Engineer: The surface this antibody Fv covers is a patch of strands, loops and a little helix on ATP synthase F1 subunit epsilon from an unclassified Veillonella, mixing hydrophobic and charged side chains.

The target sequence: MSEGKTMHLDVITPDKKAFSGEVKFVVVRTELGELGILPRHADLVAALEIAPLRIDLPDGTRQFMANFGGFMEIKNNVITIVTPNCELPDESTKTVPNALKHVRKNV

The starting binder: VH: QVQLVQSGGGLVQPGGSLRVSCAASGFTFNFFGMDWVRQAPGKGFEWVGRSRSQAYDYTTEYAASVRGRFTISRHTSEDLLYLELNTVKTEDTAVYFCARNNYTISEDDFVVTYLDIWGQGTMVTVSS VL: DIQMTQSPSSVSASVGDRVIITCRASQGISKFLAWYQQKPGRAPRLLIYDASSLHSGVPSRFSGRGSGTEFTLTINSLQPEDFATYYCQQDLSLPWTFGGGTKVEIK

Analyst: Every effect on binding I describe, like every structure, is computed by a prediction model rather than measured. Binder residues carry HC or LC for heavy or light chain, and unprefixed residues are the target's. Numbering is sequential along each chain.

Engineer: Is HC Y103→F/HC D109→G/LC L92→D likely to hurt the interaction?

Analyst: Yes, it is predicted to hurt badly, so the starting design remains the parent. In that design, HC Y103 hydrogen-bonds to Q63, HC D109 hydrogen-bonds to H102, and LC L92 grazes K94. The mutant cannot be placed reliably on the target, and no single mutation can be blamed.

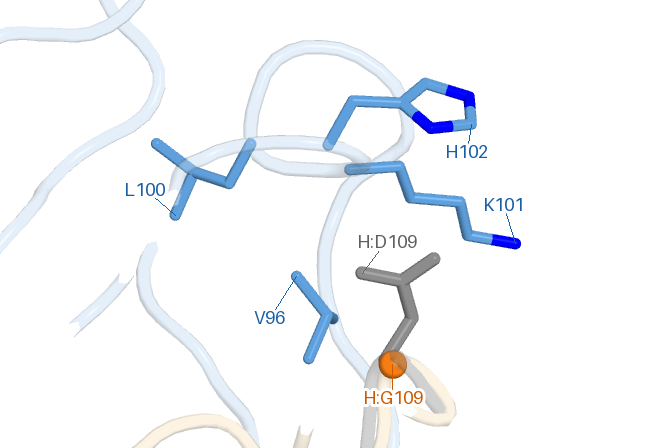
HC D109→G beside K101 and H102, with the old side chain gray, the new one orange and target residues blue. Only one of the repeated predictions is pictured each time, with dashes for its possible hydrogen bonds; the text goes by what most predictions agree on, which may be fewer bonds.

Engineer: Is complex formation favoured or disfavoured by HC F110→D?

Analyst: Neither, in the prediction, and the parent stays. The phenylalanine only brushes K94 and V96, and the aspartate only V96. Although HC V111 loses a backbone hydrogen bond to K94, the ring seems to contribute little.

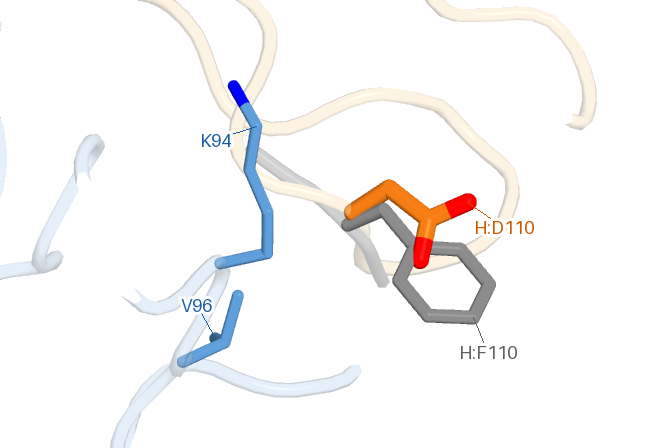
HC F110→D beside K94 and V96.

Engineer: Hypothetically, would HC N101→Y make binding worse or better?

Analyst: Neither, as modelled, so it is not kept. The tyrosine turns a faint contact with E91 into packing and a hydrogen bond. Other contacts shift, with HC N102 losing its bond to Q63, so gains and losses may cancel.

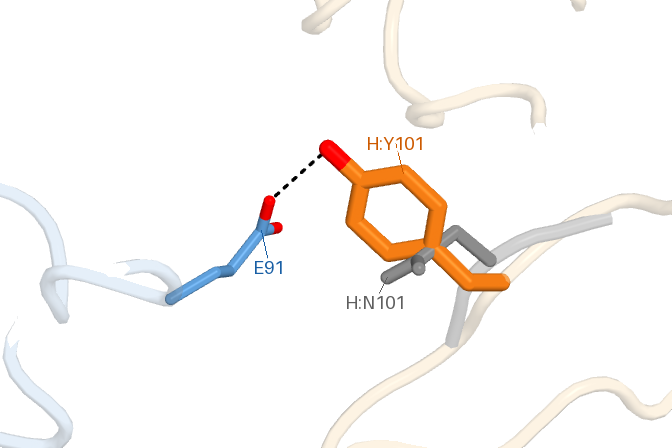
HC N101→Y beside E91.

Engineer: Is HC N102→M/LC F32→V/LC L92→Y likely to hurt?

Analyst: Yes, predicted binding is weaker, and the parent stays. HC M102 rests against T61 instead of hydrogen-bonding to Q63. The small LC V32 loses the ring's packing on K94, which LC Y92 only grazes. Either loss could matter.

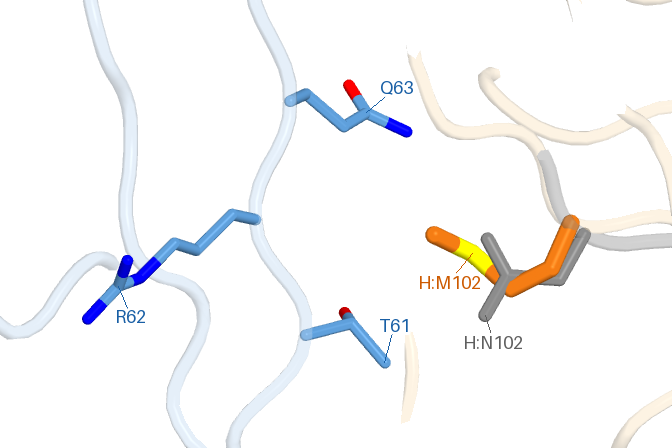
HC N102→M beside T61, R62 and Q63.

Engineer: Does HC F31→L favour or disfavour the complex?

Analyst: It is predicted to favour it, and this mutant becomes the parent. Leucine keeps the hydrophobic contacts with F19 and L57 and adds a backbone hydrogen bond to Q63. HC N102 and HC Y103 give up their bonds to Q63, while the latter gains one to the F64 backbone. The smaller side chain may let the loops settle more comfortably.

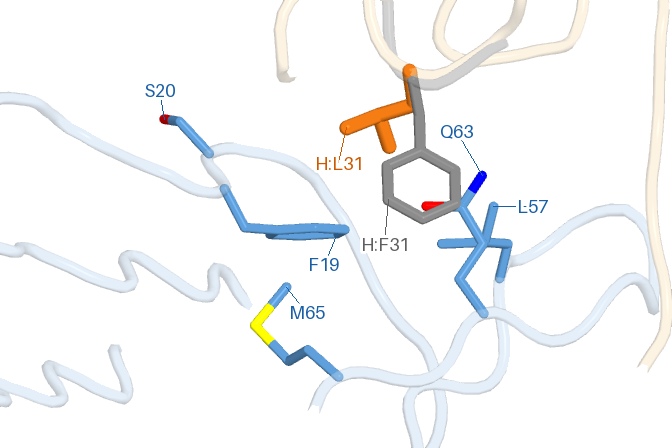
HC F31→L beside F19, L57 and Q63.

Engineer: Would HC R52→N make binding worse or better?

Analyst: Neither is expected, so the parent stays. Salt bridges to D90 and E91 disappear, along with a hydrogen bond to S92. However, HC D57 gains a salt bridge to K16 and HC N101 a hydrogen bond to E91, which may compensate.

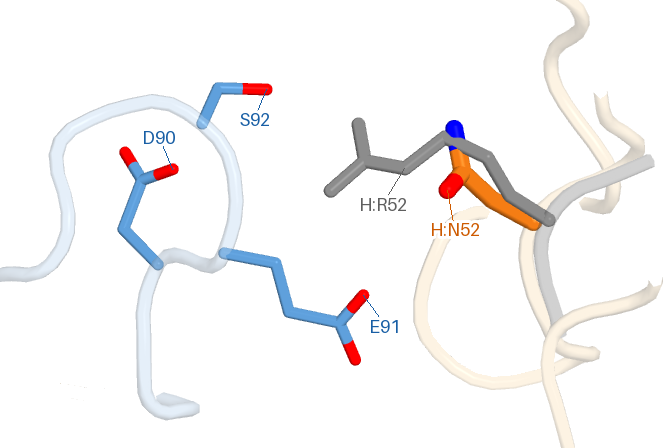
HC R52→N beside D90, E91 and S92.

Engineer: Is HC N102→F likely to harm the interaction?

Analyst: Yes, the predicted harm is large, and it is dropped. Both side chains lie against T61, but packing on D59, Q63 and D90 is lost elsewhere. A rigid, bulky ring here may displace neighbouring parts of the binder.

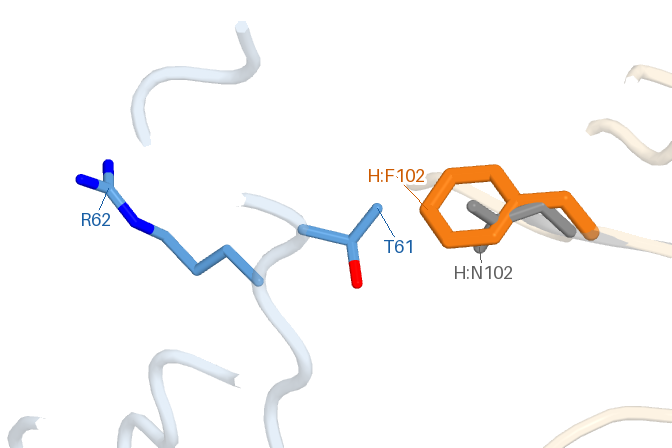
HC N102→F beside T61 and R62.

Engineer: Is complex formation favoured or disfavoured by HC L31→R/HC Y56→F/HC F110→Y?

Analyst: Neither, as computed, and the parent stays. HC R31 still covers F19 and L57 and adds a hydrogen bond to Q63, while HC Y110 leans on K94. Lacking the hydroxyl, HC F56 loses the bond to the P89 backbone, perhaps offsetting those gains.

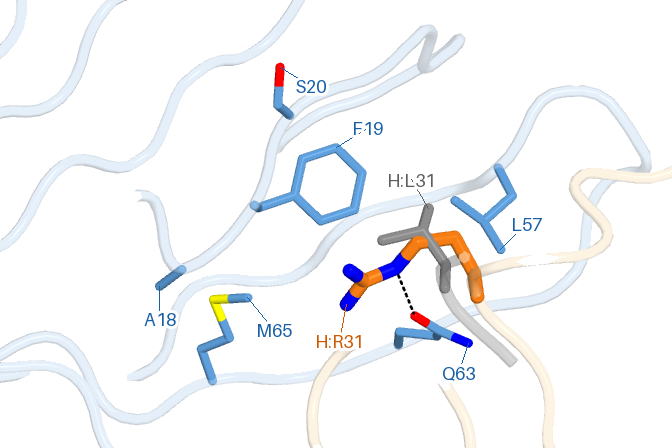
HC L31→R beside F19, L57 and Q63.

Engineer: Hypothetically, would HC T28→E/HC Y56→R/HC F110→L bind worse or better?

Analyst: Better, by prediction, and all three enter the parent. HC E28 packs more fully against E22. HC R56 keeps the bond to the P89 backbone and pairs its positive charge with D90, while HC L110 remains peripheral. HC D57 also gains a salt bridge to K16. The new charge pairs plausibly help, but no mutation is isolated.

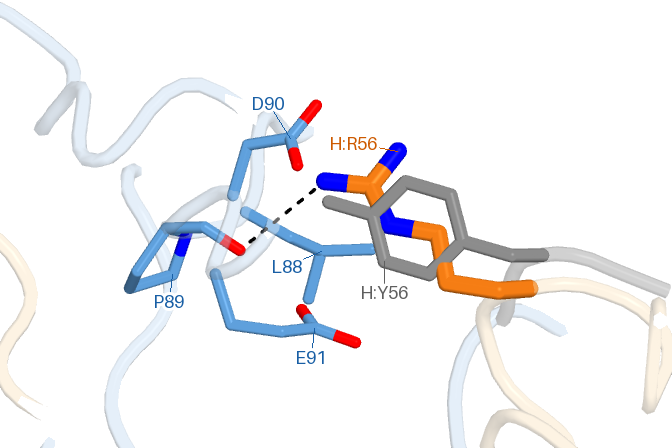
HC Y56→R beside L88, P89 and D90.

Engineer: Is HC A55→P/HC R56→Y/HC Y103→L likely to hurt?

Analyst: No, it is actually predicted to help, and this becomes the parent. HC P55 and the restored HC Y56 both settle against L88, keeping the bonds to K16 and P89. HC L103 retains P89 but releases Q63 and F64, and the salt bridges to D90 go. Covering hydrophobic L88, with a new bond from HC Q54 to the K17 backbone, may outweigh these losses, though the credit belongs to the set.

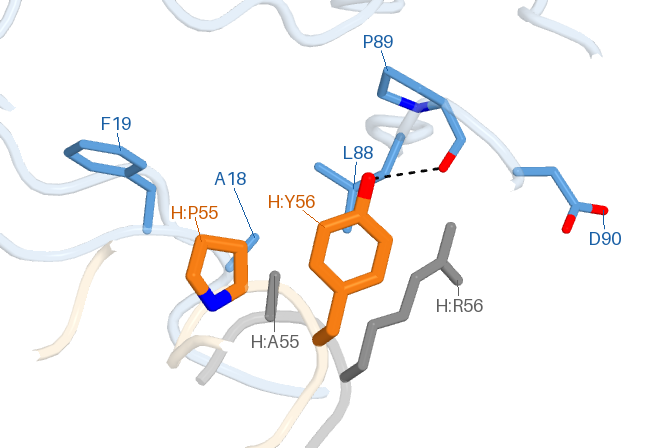
HC R56→Y/HC A55→P beside F19, L88, P89 and D90.

Engineer: Does HC Y56→M/HC D109→Q/HC L110→Y favour or disfavour the complex?

Analyst: It strongly disfavours it in the model, so the parent stays. HC M56 keeps L88 but loses the bond to P89, and HC Q109 keeps the bond to the H102 backbone but loses the one to its side chain. HC Y110 gains packing on K94, while HC I105 comes away from P89 and V103. The losses may add up.

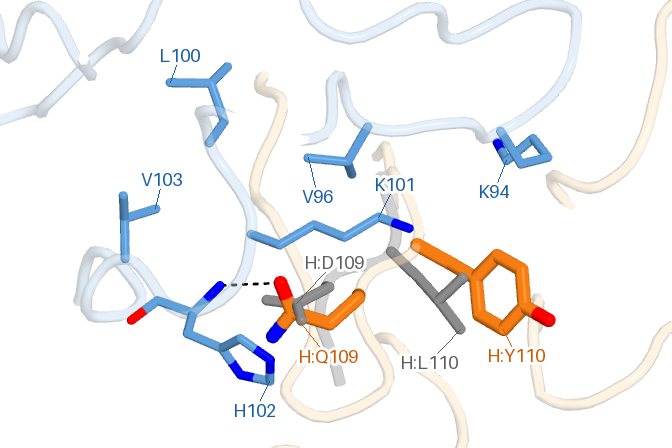
HC D109→Q/HC L110→Y beside K94, K101 and H102.

Engineer: Would HC E28→T/HC F32→L/HC L110→K make binding worse or better?

Analyst: Neither, as predicted, and none is kept. HC T28 still bonds to the E22 backbone, HC L32 still meets L57, and HC K110 skims K94 as leucine does. The packing lost on E22, P58 and T61 appears dispensable in this combination.

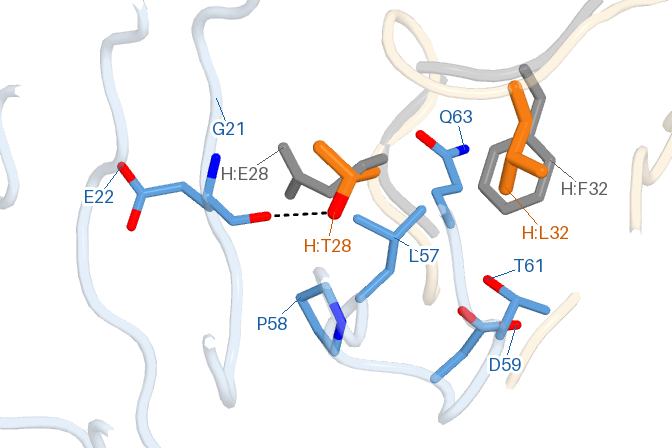
HC E28→T/HC F32→L beside E22, L57, P58 and T61.

Engineer: Is HC R52→P/HC Y56→S/HC D57→E likely to hurt the interaction?

Analyst: Yes, a large loss is predicted, and the parent stays. HC P52 loses the salt bridge to E91, and HC E57 loses the one to K16 despite keeping its charge. HC S56 scarcely reaches L88 and drops the bond to P89. Removing so much from one loop probably leaves little to compensate.

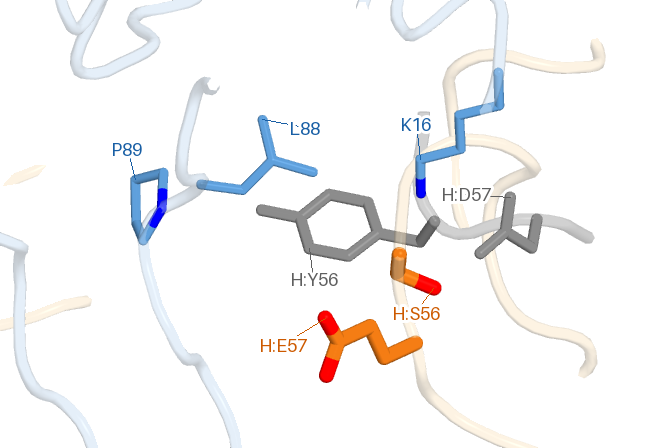
HC Y56→S/HC D57→E beside K16, L88 and P89.

Engineer: Is complex formation favoured or disfavoured by HC S106→L?

Analyst: Disfavoured, as modelled, so it is dropped. Serine grazes R104 and leucine grazes K105, which explains little. Next door, though, HC I105 loses V96 and V103, suggesting that the larger residue shifts the loop.

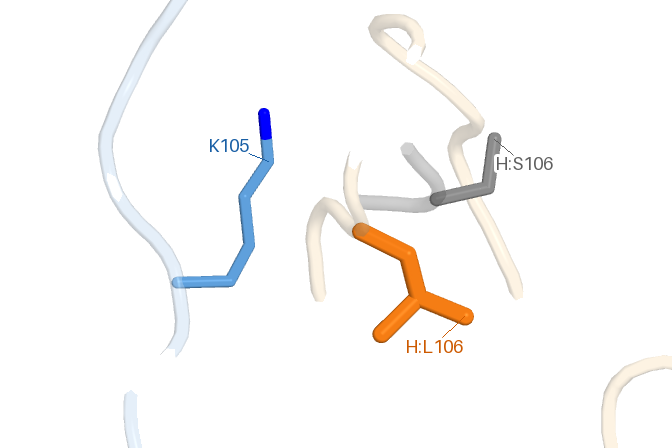
HC S106→L beside K105.

Engineer: Hypothetically, would HC N102→I/HC S106→A/LC L92→I bind worse or better?

Analyst: Neither, by prediction, and the parent stays. Before and after, these positions make only glancing contact with T61, R104 and K94, respectively. HC I105 loses its contact with L100 at no evident net cost.

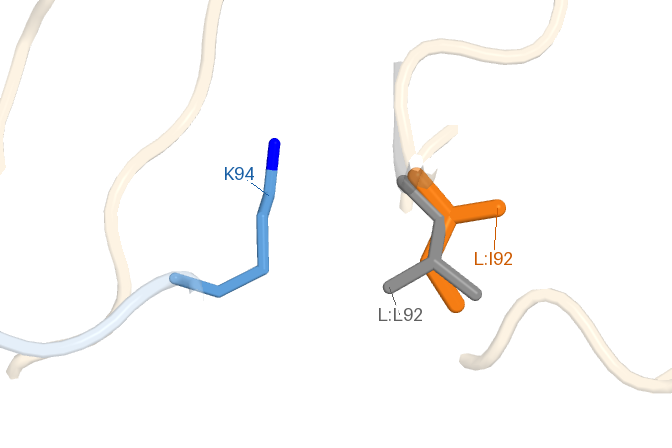
LC L92→I beside K94.

Engineer: Which design comes out best overall?

Analyst: The current parent, which carries HC T28→E/HC F31→L/HC A55→P/HC Y103→L/HC F110→L. It is predicted to bind far better than the start, with a confidently modelled interface.

Its sequence: VH: QVQLVQSGGGLVQPGGSLRVSCAASGFEFNLFGMDWVRQAPGKGFEWVGRSRSQPYDYTTEYAASVRGRFTISRHTSEDLLYLELNTVKTEDTAVYFCARNNLTISEDDLVVTYLDIWGQGTMVTVSS VL: DIQMTQSPSSVSASVGDRVIITCRASQGISKFLAWYQQKPGRAPRLLIYDASSLHSGVPSRFSGRGSGTEFTLTINSLQPEDFATYYCQQDLSLPWTFGGGTKVEIK

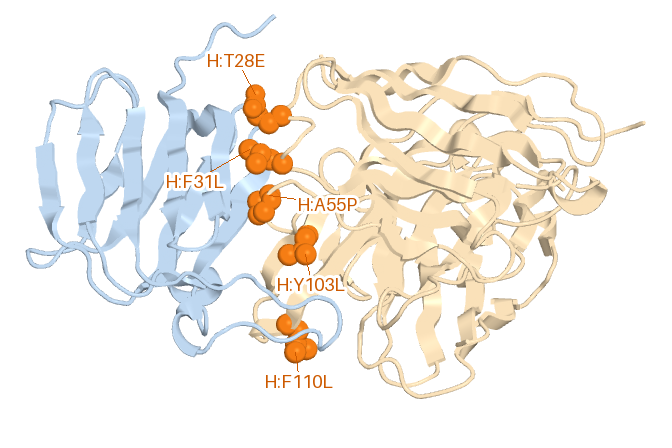
The whole final complex, with the target pale blue, the binder pale orange and side chains that differ from the start as orange spheres.

Engineer: What does this target want from a binder?

Analyst: The predictions favour covering three hydrophobic patches. At F19 and L57, HC L31 does better than phenylalanine, the only gain traced to a single mutation. L88 takes HC P55 and HC Y56, whose hydroxyl can also reach the P89 backbone. Aliphatic HC L103, HC I105 and HC V111 gather around P89, with HC I105 extending to V96, L100 and V103.

Around these patches, the favoured design places complementary polar groups: HC D57 at K16, HC R100 at D59, HC R50 and HC R52 at E91, HC D109 at H102, and LC D91 at K94, where the LC F32 ring also lies. HC position 110 appears tolerant of varied side chains, and extra hydrogen bonds alone do not ensure a predicted gain.

The predictions argue against phenylalanine at HC position 102 and leucine at HC position 106. Less certainly, because the mutations come in groups, they discourage replacing HC D109, shrinking LC F32, putting methionine or serine at HC position 56, or giving up the HC R52 and HC D57 salt bridges together.